Editing a minibinder against DNA-directed RNA polymerase subunit beta

Target, DNA-directed RNA polymerase subunit beta: MQLKQAKKDLSEELQILEAGLFSRIRAVLVAGGVEAEKLDKLPRDRWLELGLTDEEKQNQLEQLAEQYDELKHEFEKKLEAKRRKITQGDDLAPGRAEDC

Starting binder: SSAEIKRKVRELKKAFRESGLENDEEADEETMLEILRMMVDILRDEFGIPFEGVDYNDPESIRKALIKALGNANDEEHPKVLAYLKFLTFKMA

A model of the two together, with the target as the first chain:
């Protein structure tokens, strides 16, 4: 219960932060010559696999990819830290061990 | 200005390092509030982002406001600053 809620809360925050990041990634790719319609047909994870010939824009894309990787890594670390606290602290024994 | 942003980010990095949070250590509430308020100062005073309805004595109230502000922020002049603030806000969850 508590771990499920913590994951939901962290995931919602990650989604908020990622949206701004992917908006910037899209802008760099379009400026680098990638058609917006092509991007709309790809999962966002595949956008970072596209290469650009413009060195400056390719460098910007690589910096954004690194920022994305750092956010995901921190998400996994925070989720694991919350999991450890819940299991170590032995939450108040729920009166019901069922679904609710 | 860029000079003020750079100075405030330097102070923020120092506070973050001294807090132990950079090493995944826990910090007390007063330290958490100091760091969170420094981030609000940067976004409010240098990026012009309004912060209304925030309880500045509650770390989680500030952090949630920062998430909302940073999710909508876009600044081509200081993208690395915004990236750092996003990382830091999430790390303090």
């Amino acid at each position: 219960m508590q771990l499920k809620q913590a994951k939901k809360d962290l995931s919602e925050e990650l989604q908020i932060l990622e949206a701004g990041l992917f908006s910037r990634i899209r802008a760099v790719l379009v400026a680098g010559g990638v058609e917006a319609e092509k991007l709309d047909k790809l999962p966002r994870d595949r956008w970072l696999e596209l290469g650009l010939t413009d060195e400056e824009k390719q460098n910007q894309l690589e910096q954004l990819a690194e920022q994305y990787d750092e956010l995901k890594h921190e998400f996994e670390k925070k989720l694991e830290a919350k999991r450890r606290k819940i299991t170590q602290g032995d939450d108040l024994a729920p009166g019901r061990a069922e679904d609710c | 200005s860029s000079a003020e942003i750079k100075r405030k980010v330097r102070e923020l990095k120092k506070a973050f390092r001294e807090s132990g949070l950079e090493n995944d250590e826990e910090a007390d509430e007063e330290t958490m509030l100091e760091i969170l308020r420094m981030m609000v100062d940067i976004l409010r005073d240098e990026f012009g982002i309004p912060f209304e309805g925030v309880d500045y004595n509650d770390p989680e109230s500030i952090r949630k406001a920062l998430i909302k502000a940073l999710g909508n922020a876009n600044d081509e002049e200081h993208p690395k600053v915004l990236a750092y603030l996003k990382f830091l806000t999430f790390k303090m969850a």

All structures and binding changes here were computed by a model, not measured.

Step 1. I67R changed a residue in the binder's helix 3 that rested against target E13, I16 and L17. After this edit, predicted affinity was far lower, and the starting design remained the running best. The variant could not be placed reliably, perhaps because a charged side chain suited the nonpolar I16 and L17 poorly.

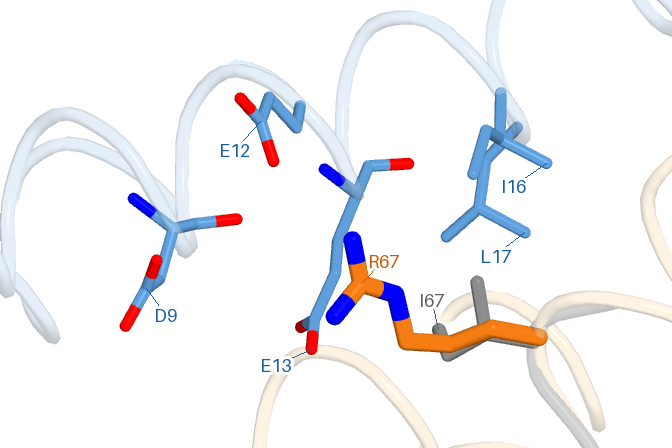
I67R overlaid on the earlier pose near target E13, I16 and L17, with the old side chain gray, the new one orange and target residues blue. Only one of the repeated predictions is pictured each time, with dashes for its possible hydrogen bonds; the text follows the consensus of the predictions, so the two can differ.

Step 2. E77D/F90L altered a loop residue with no steady contact and a helix 4 phenylalanine touching target L10, E13, L14, L17, E74 and F75. The modelled interaction was favoured, and this became the running best. Binder D77 made no steady contact either, while L90 met target L17 and L71. Leucine may have fitted this hydrophobic patch more comfortably, though neither edit was tested alone.

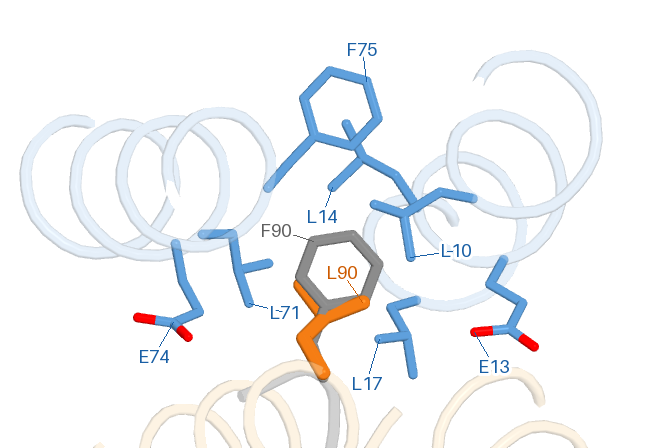
F90L among target L10, L17, L71 and F75.

Step 3. K86A shortened a helix 4 lysine that lay against target L17 and L71 and hydrogen-bonded to the L17 backbone. According to the prediction, the variant bound better than the running best, and it was kept. Alanine only grazed those leucines and binder L90 left target L17, but the backbones of binder L70 and A73 gained hydrogen bonds to target R24. Removing a long, charged chain from nonpolar surroundings probably let the binder settle differently.

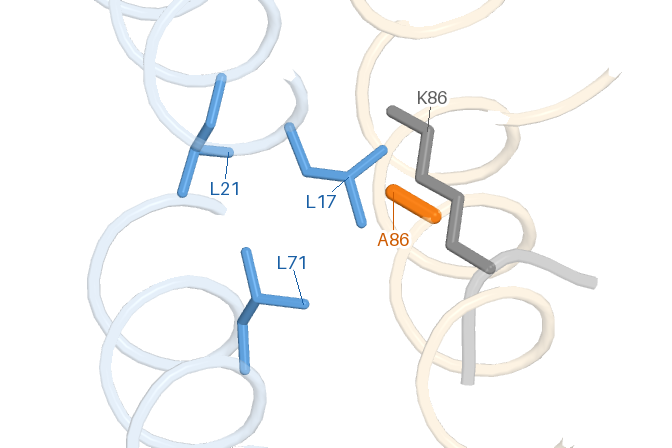
K86A beside target L17, L21 and L71.

Step 4. In A73R/K80H/L82R/F87I, the original A73 and L82 contacted target R24, K80 touched target Q63, and F87 touched target E70 and E74. Predicted affinity was about the same, so the edits were not kept. Binder H80 hydrogen-bonded to target Q63 and, through its backbone, Q67. R73 met target S23, I87 met target Q67, E70 and L71, and R82 put positive charge beside target R24. Gains and repulsion may have cancelled.

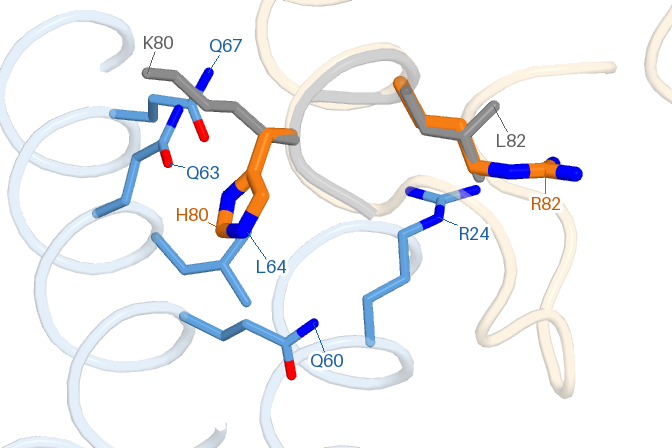
K80H and L82R with target R24, Q60, Q63, L64 and Q67.

Step 5. L70Y/L90R replaced two leucines, the first bonded through its backbone to target R24, the second now nestled against target L10, L71, E74 and F75. The computed interaction was strongly disfavoured, and the pair was dropped. No dependable pose emerged. Burying arginine in a largely hydrophobic patch was a plausible cause, although tyrosine's bulk could also have mattered.

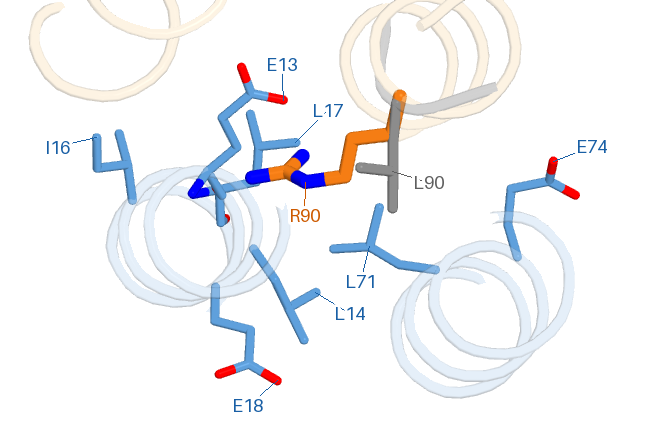
L90R overlaid on the earlier pose near target L14, L17, L71 and E74.

Step 6. E26M/I35L/A86L/L90I changed binder E26, salt-bridged to target K85; I35, without steady contact; and A86 and L90, both near target L71. The variant was predicted to bind far worse than the running best and was discarded. Its placement was uncertain, leaving the lost charge pair, crowding at 86 and branching at 90 as possible explanations.

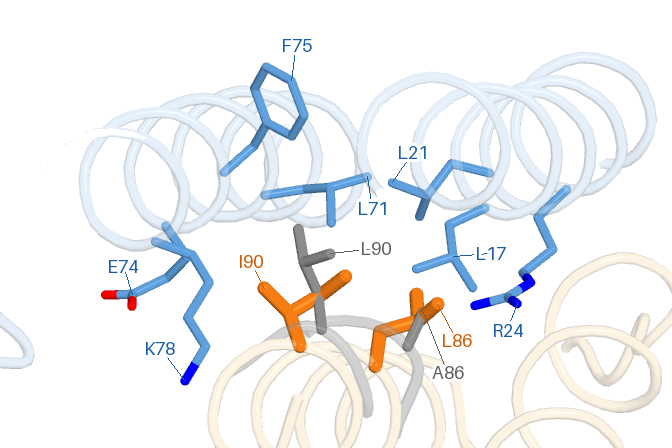
L90I and A86L with target L17, L21, L71 and F75.

Step 7. L70E/F87W edited the leucine whose backbone bonded to target R24 and the ring lying on target E70 and E74. Afterwards, predicted affinity was lower, and the running best stood. Binder E70 kept the backbone bond, while W87 hydrogen-bonded to target E74 but no longer covered target E70. Either the larger ring or the added charge may have cost more than the new bond returned.

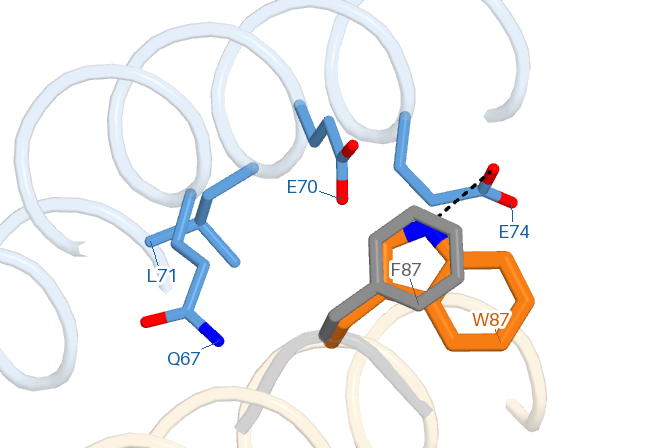
F87W with target Q67, E70, L71 and E74.

Step 8. N74S/A86Q changed a loop asparagine that hydrogen-bonded to target S23 and leaned on R24, and the alanine skimming target L17 and L71. The model strongly disfavoured this interaction, and neither edit was retained. Binder S74 had no lasting contact. Q86 reached target L17 and bonded to R24, which lost its bond to binder L70. Both edits may have loosened the hold around target S23 and R24.

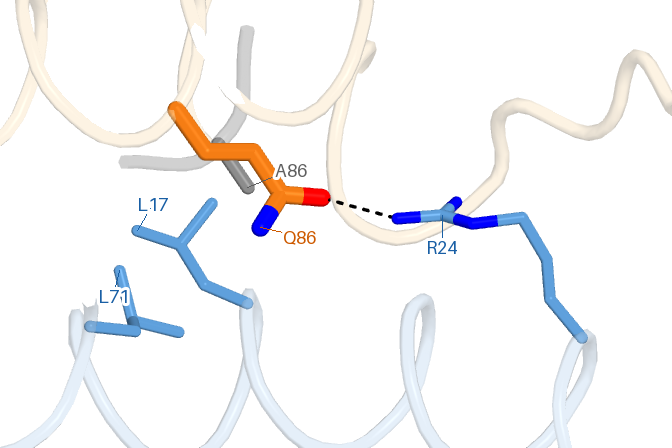
A86Q with target L17, R24 and L71.

Step 9. D24Y/A83V/K91R/A93S involved binder D24 and K91, salt-bridged to target K77 and E74 respectively; A83, against target Q67; and A93, whose backbone, like K91's, bonded to target K78. Predicted binding was far worse than for the running best, which stayed. V83 and S93 preserved their contacts. Y24 traded its salt bridge for a hydrogen bond to target E74, and R91 kept its bridge but lost the backbone bond. Those polar losses may have contributed.

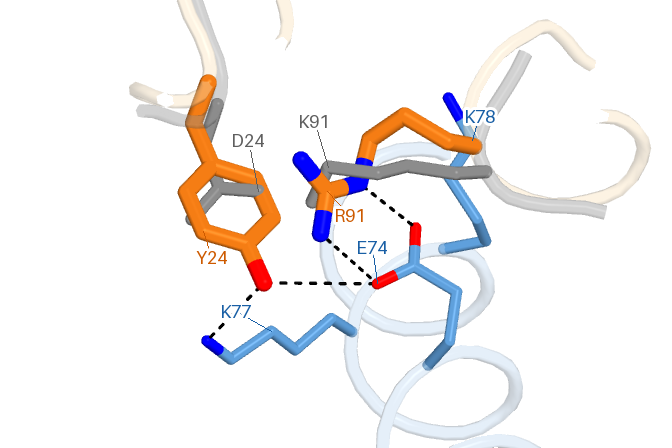
K91R and D24Y with target E74, K77 and K78.

Step 10. A93D changed only the binder's C-terminal residue, backbone-bonded to target K78. Computed affinity fell, so alanine stayed. Aspartate kept that bond and formed a salt bridge with target K82, but sat near the acidic target E13, while binder L90 lost target L10. Repulsion probably outweighed the new attraction.

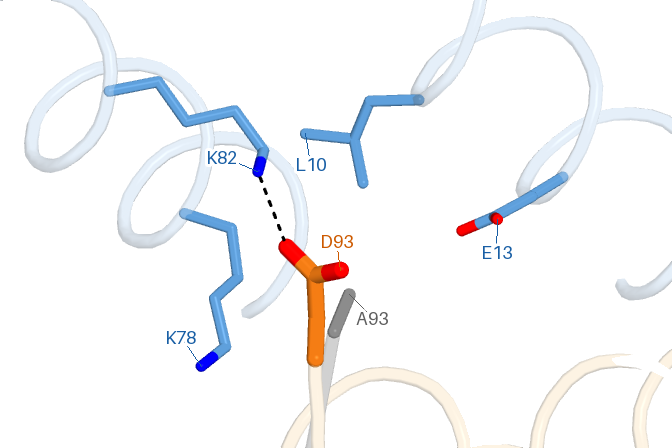
A93D with target L10, E13, K78 and K82.

Step 11. R63F/A73R/A86W/F87M replaced the arginine salt-bridged to target E13, the alanines near target R24 and L17, and the ring on target E70 and E74. The predicted interaction was heavily disfavoured, and the set was dropped. The model found no trustworthy arrangement. Losing the salt bridge and forcing tryptophan into alanine's space were both plausible causes.

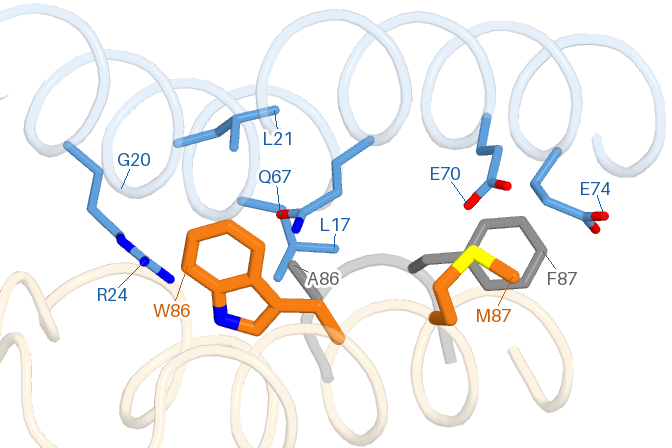
A86W and F87M with target L17, L21, R24, E70 and E74.

Step 12. E26Y/L82W altered the binder's salt-bridge partner for target K85 and a leucine resting on target R24. By the prediction, this variant bound worse than the running best, and it was set aside. Y26 had no steady contact. W82 still touched target R24, but binder A73 and N74 lost their contacts with it, suggesting that the large ring disturbed the neighbouring loop. The missing salt bridge could also have counted.

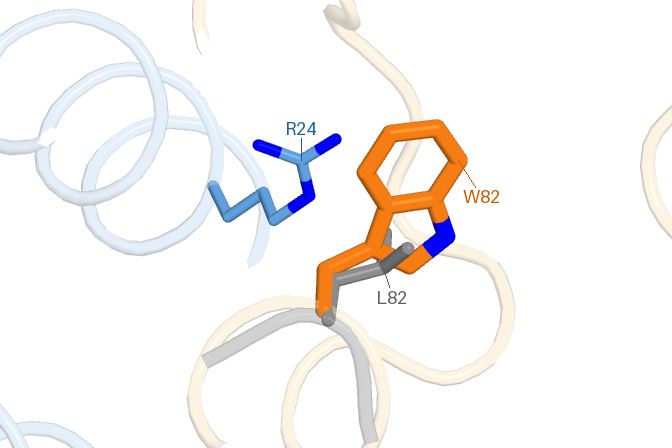
L82W beside target R24.

Step 13. K80P replaced a lysine touching target Q63 near the start of binder helix 4. Predicted affinity rose, giving a new running best. P80 kept that contact and added a backbone hydrogen bond to target Q67. Proline is often comfortable in a helix's first turn and may have steadied the backbone there. Histidine had made such a bond in step 4, amid other edits, without a net gain.

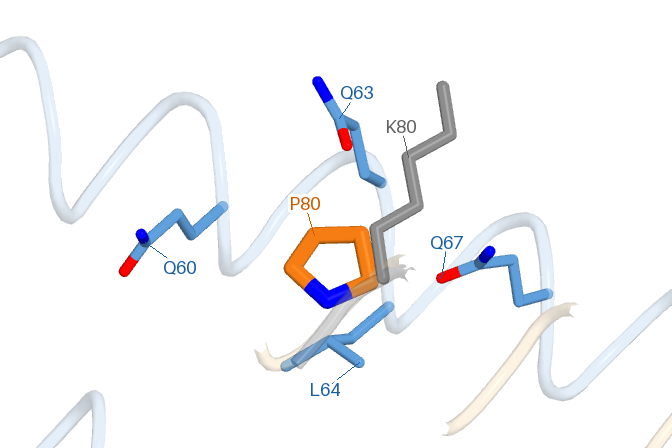
K80P with target Q60, Q63, L64 and Q67.

Step 14. R63K/G71K/N74S/A83M changed the binder's partners for target E13, S23 and Q67, plus a glycine brushing target I16, A19 and G20. The modelled interaction was strongly disfavoured, and nothing was carried forward. New contacts could not be assigned reliably. Lysine may have lacked room where glycine approached the target helix, and N74S had also accompanied the large drop in step 8.

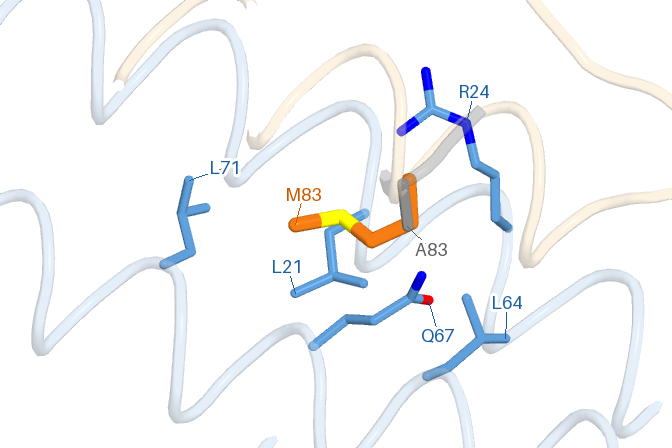
A83M with target L21, R24, L64 and Q67.

Step 15. F87Y/L90I edited the ring on target E70 and E74 and the leucine against target L10, L71, E74 and F75. The variant was predicted to bind worse than the running best and was not kept. Y87 held the same partners and I90 exchanged target L10 for L17, while binder N74 lost target S23 and R24. Small changes in shape may have shifted the binder enough to disengage that loop.

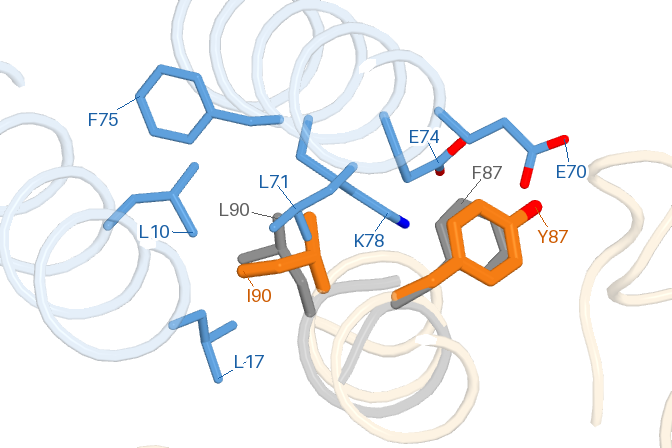
L90I and F87Y with target L10, L17, E70, L71, E74 and F75.

Step 16. D24E/R63V changed the residues salt-bridged to target K77 and E13, respectively. Expected affinity was lower, leaving the running best unchanged. Binder E24 kept its bridge and no longer sat near the like charge of target E74, whereas V63 made no steady contact. Losing the bridge to target E13 seemed the likelier cause.

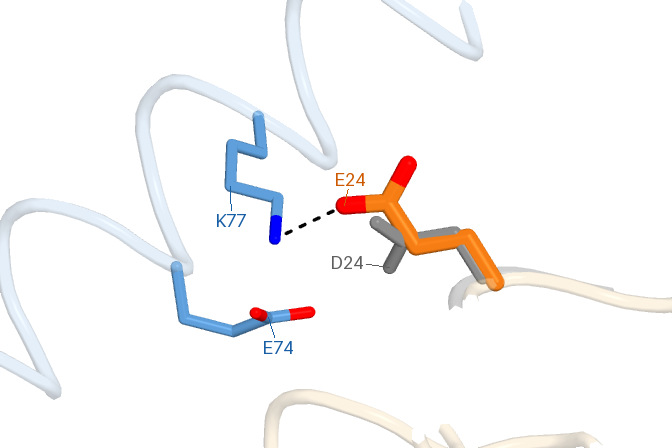
D24E with target E74 and K77.

Step 17. A3S/R10K/A69K/A83Q altered three binder residues without steady contacts and the helix 4 alanine touching target Q67. The predicted interaction was favoured, and all four edits were kept. Q83 lay against target L21, L64 and Q67 and hydrogen-bonded to R24, while binder G71 and target G20 formed a bond between their backbones. The other three still made no steady contact, so glutamine's reach and polar tip offered the likeliest explanation, although that edit was never isolated.

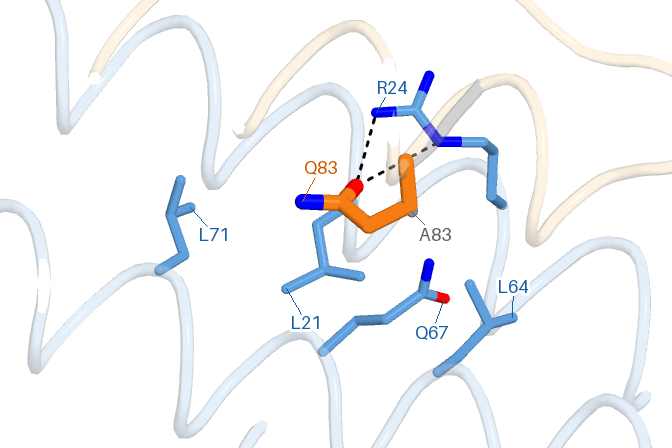
A83Q with target L21, R24, L64 and Q67.

The overall best design came from step 17, carried A3S/R10K/A69K/E77D/K80P/A83Q/K86A/F90L, and was predicted to bind far better than the start, with a confidently modelled interface.

Its sequence: SSSEIKRKVKELKKAFRESGLENDEEADEETMLEILRMMVDILRDEFGIPFEGVDYNDPESIRKALIKKLGNANDEDHPPVLQYLAFLTLKMA

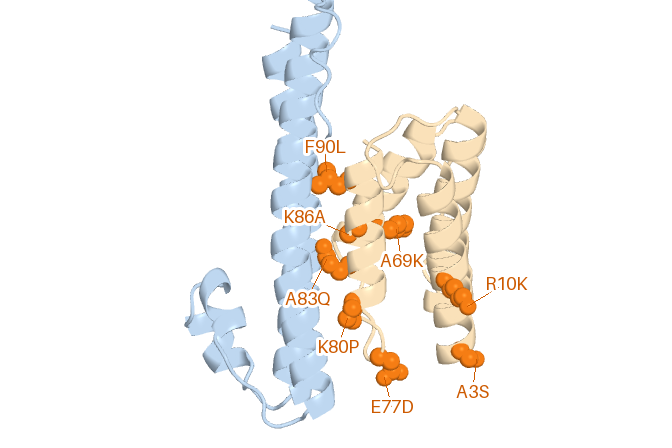
The whole final complex, with the target pale blue, the binder pale orange and side chains that differ from the start as orange spheres.

Against this target, the predictions favoured nonpolar side chains of moderate size on the hydrophobic patches: binder I67 on target I16 and L17, and L90 on target L71 and F75. Elsewhere along binder helix 4 they favoured proline at 80 and a small alanine at 86, with glutamine at 83 and phenylalanine at 87 in the best design. Polar contacts surrounded this core. Binder R63, D24 and K91 paired with target E13, K77 and E74, respectively, while N74, Q83 and the backbones of L70 and A73 held the target around S23 and R24.

The predictions argued against arginine at binder position 67 and aspartate at 93. Less certainly, since these edits came in combinations, they disfavoured charge or beta branching at 90, larger residues in place of G71 or A86, tryptophan at 82 or 87, and giving up R63, N74 or E26. An added hydrogen bond or salt bridge did not guarantee better predicted binding when it came with repulsion or the loss of existing contacts.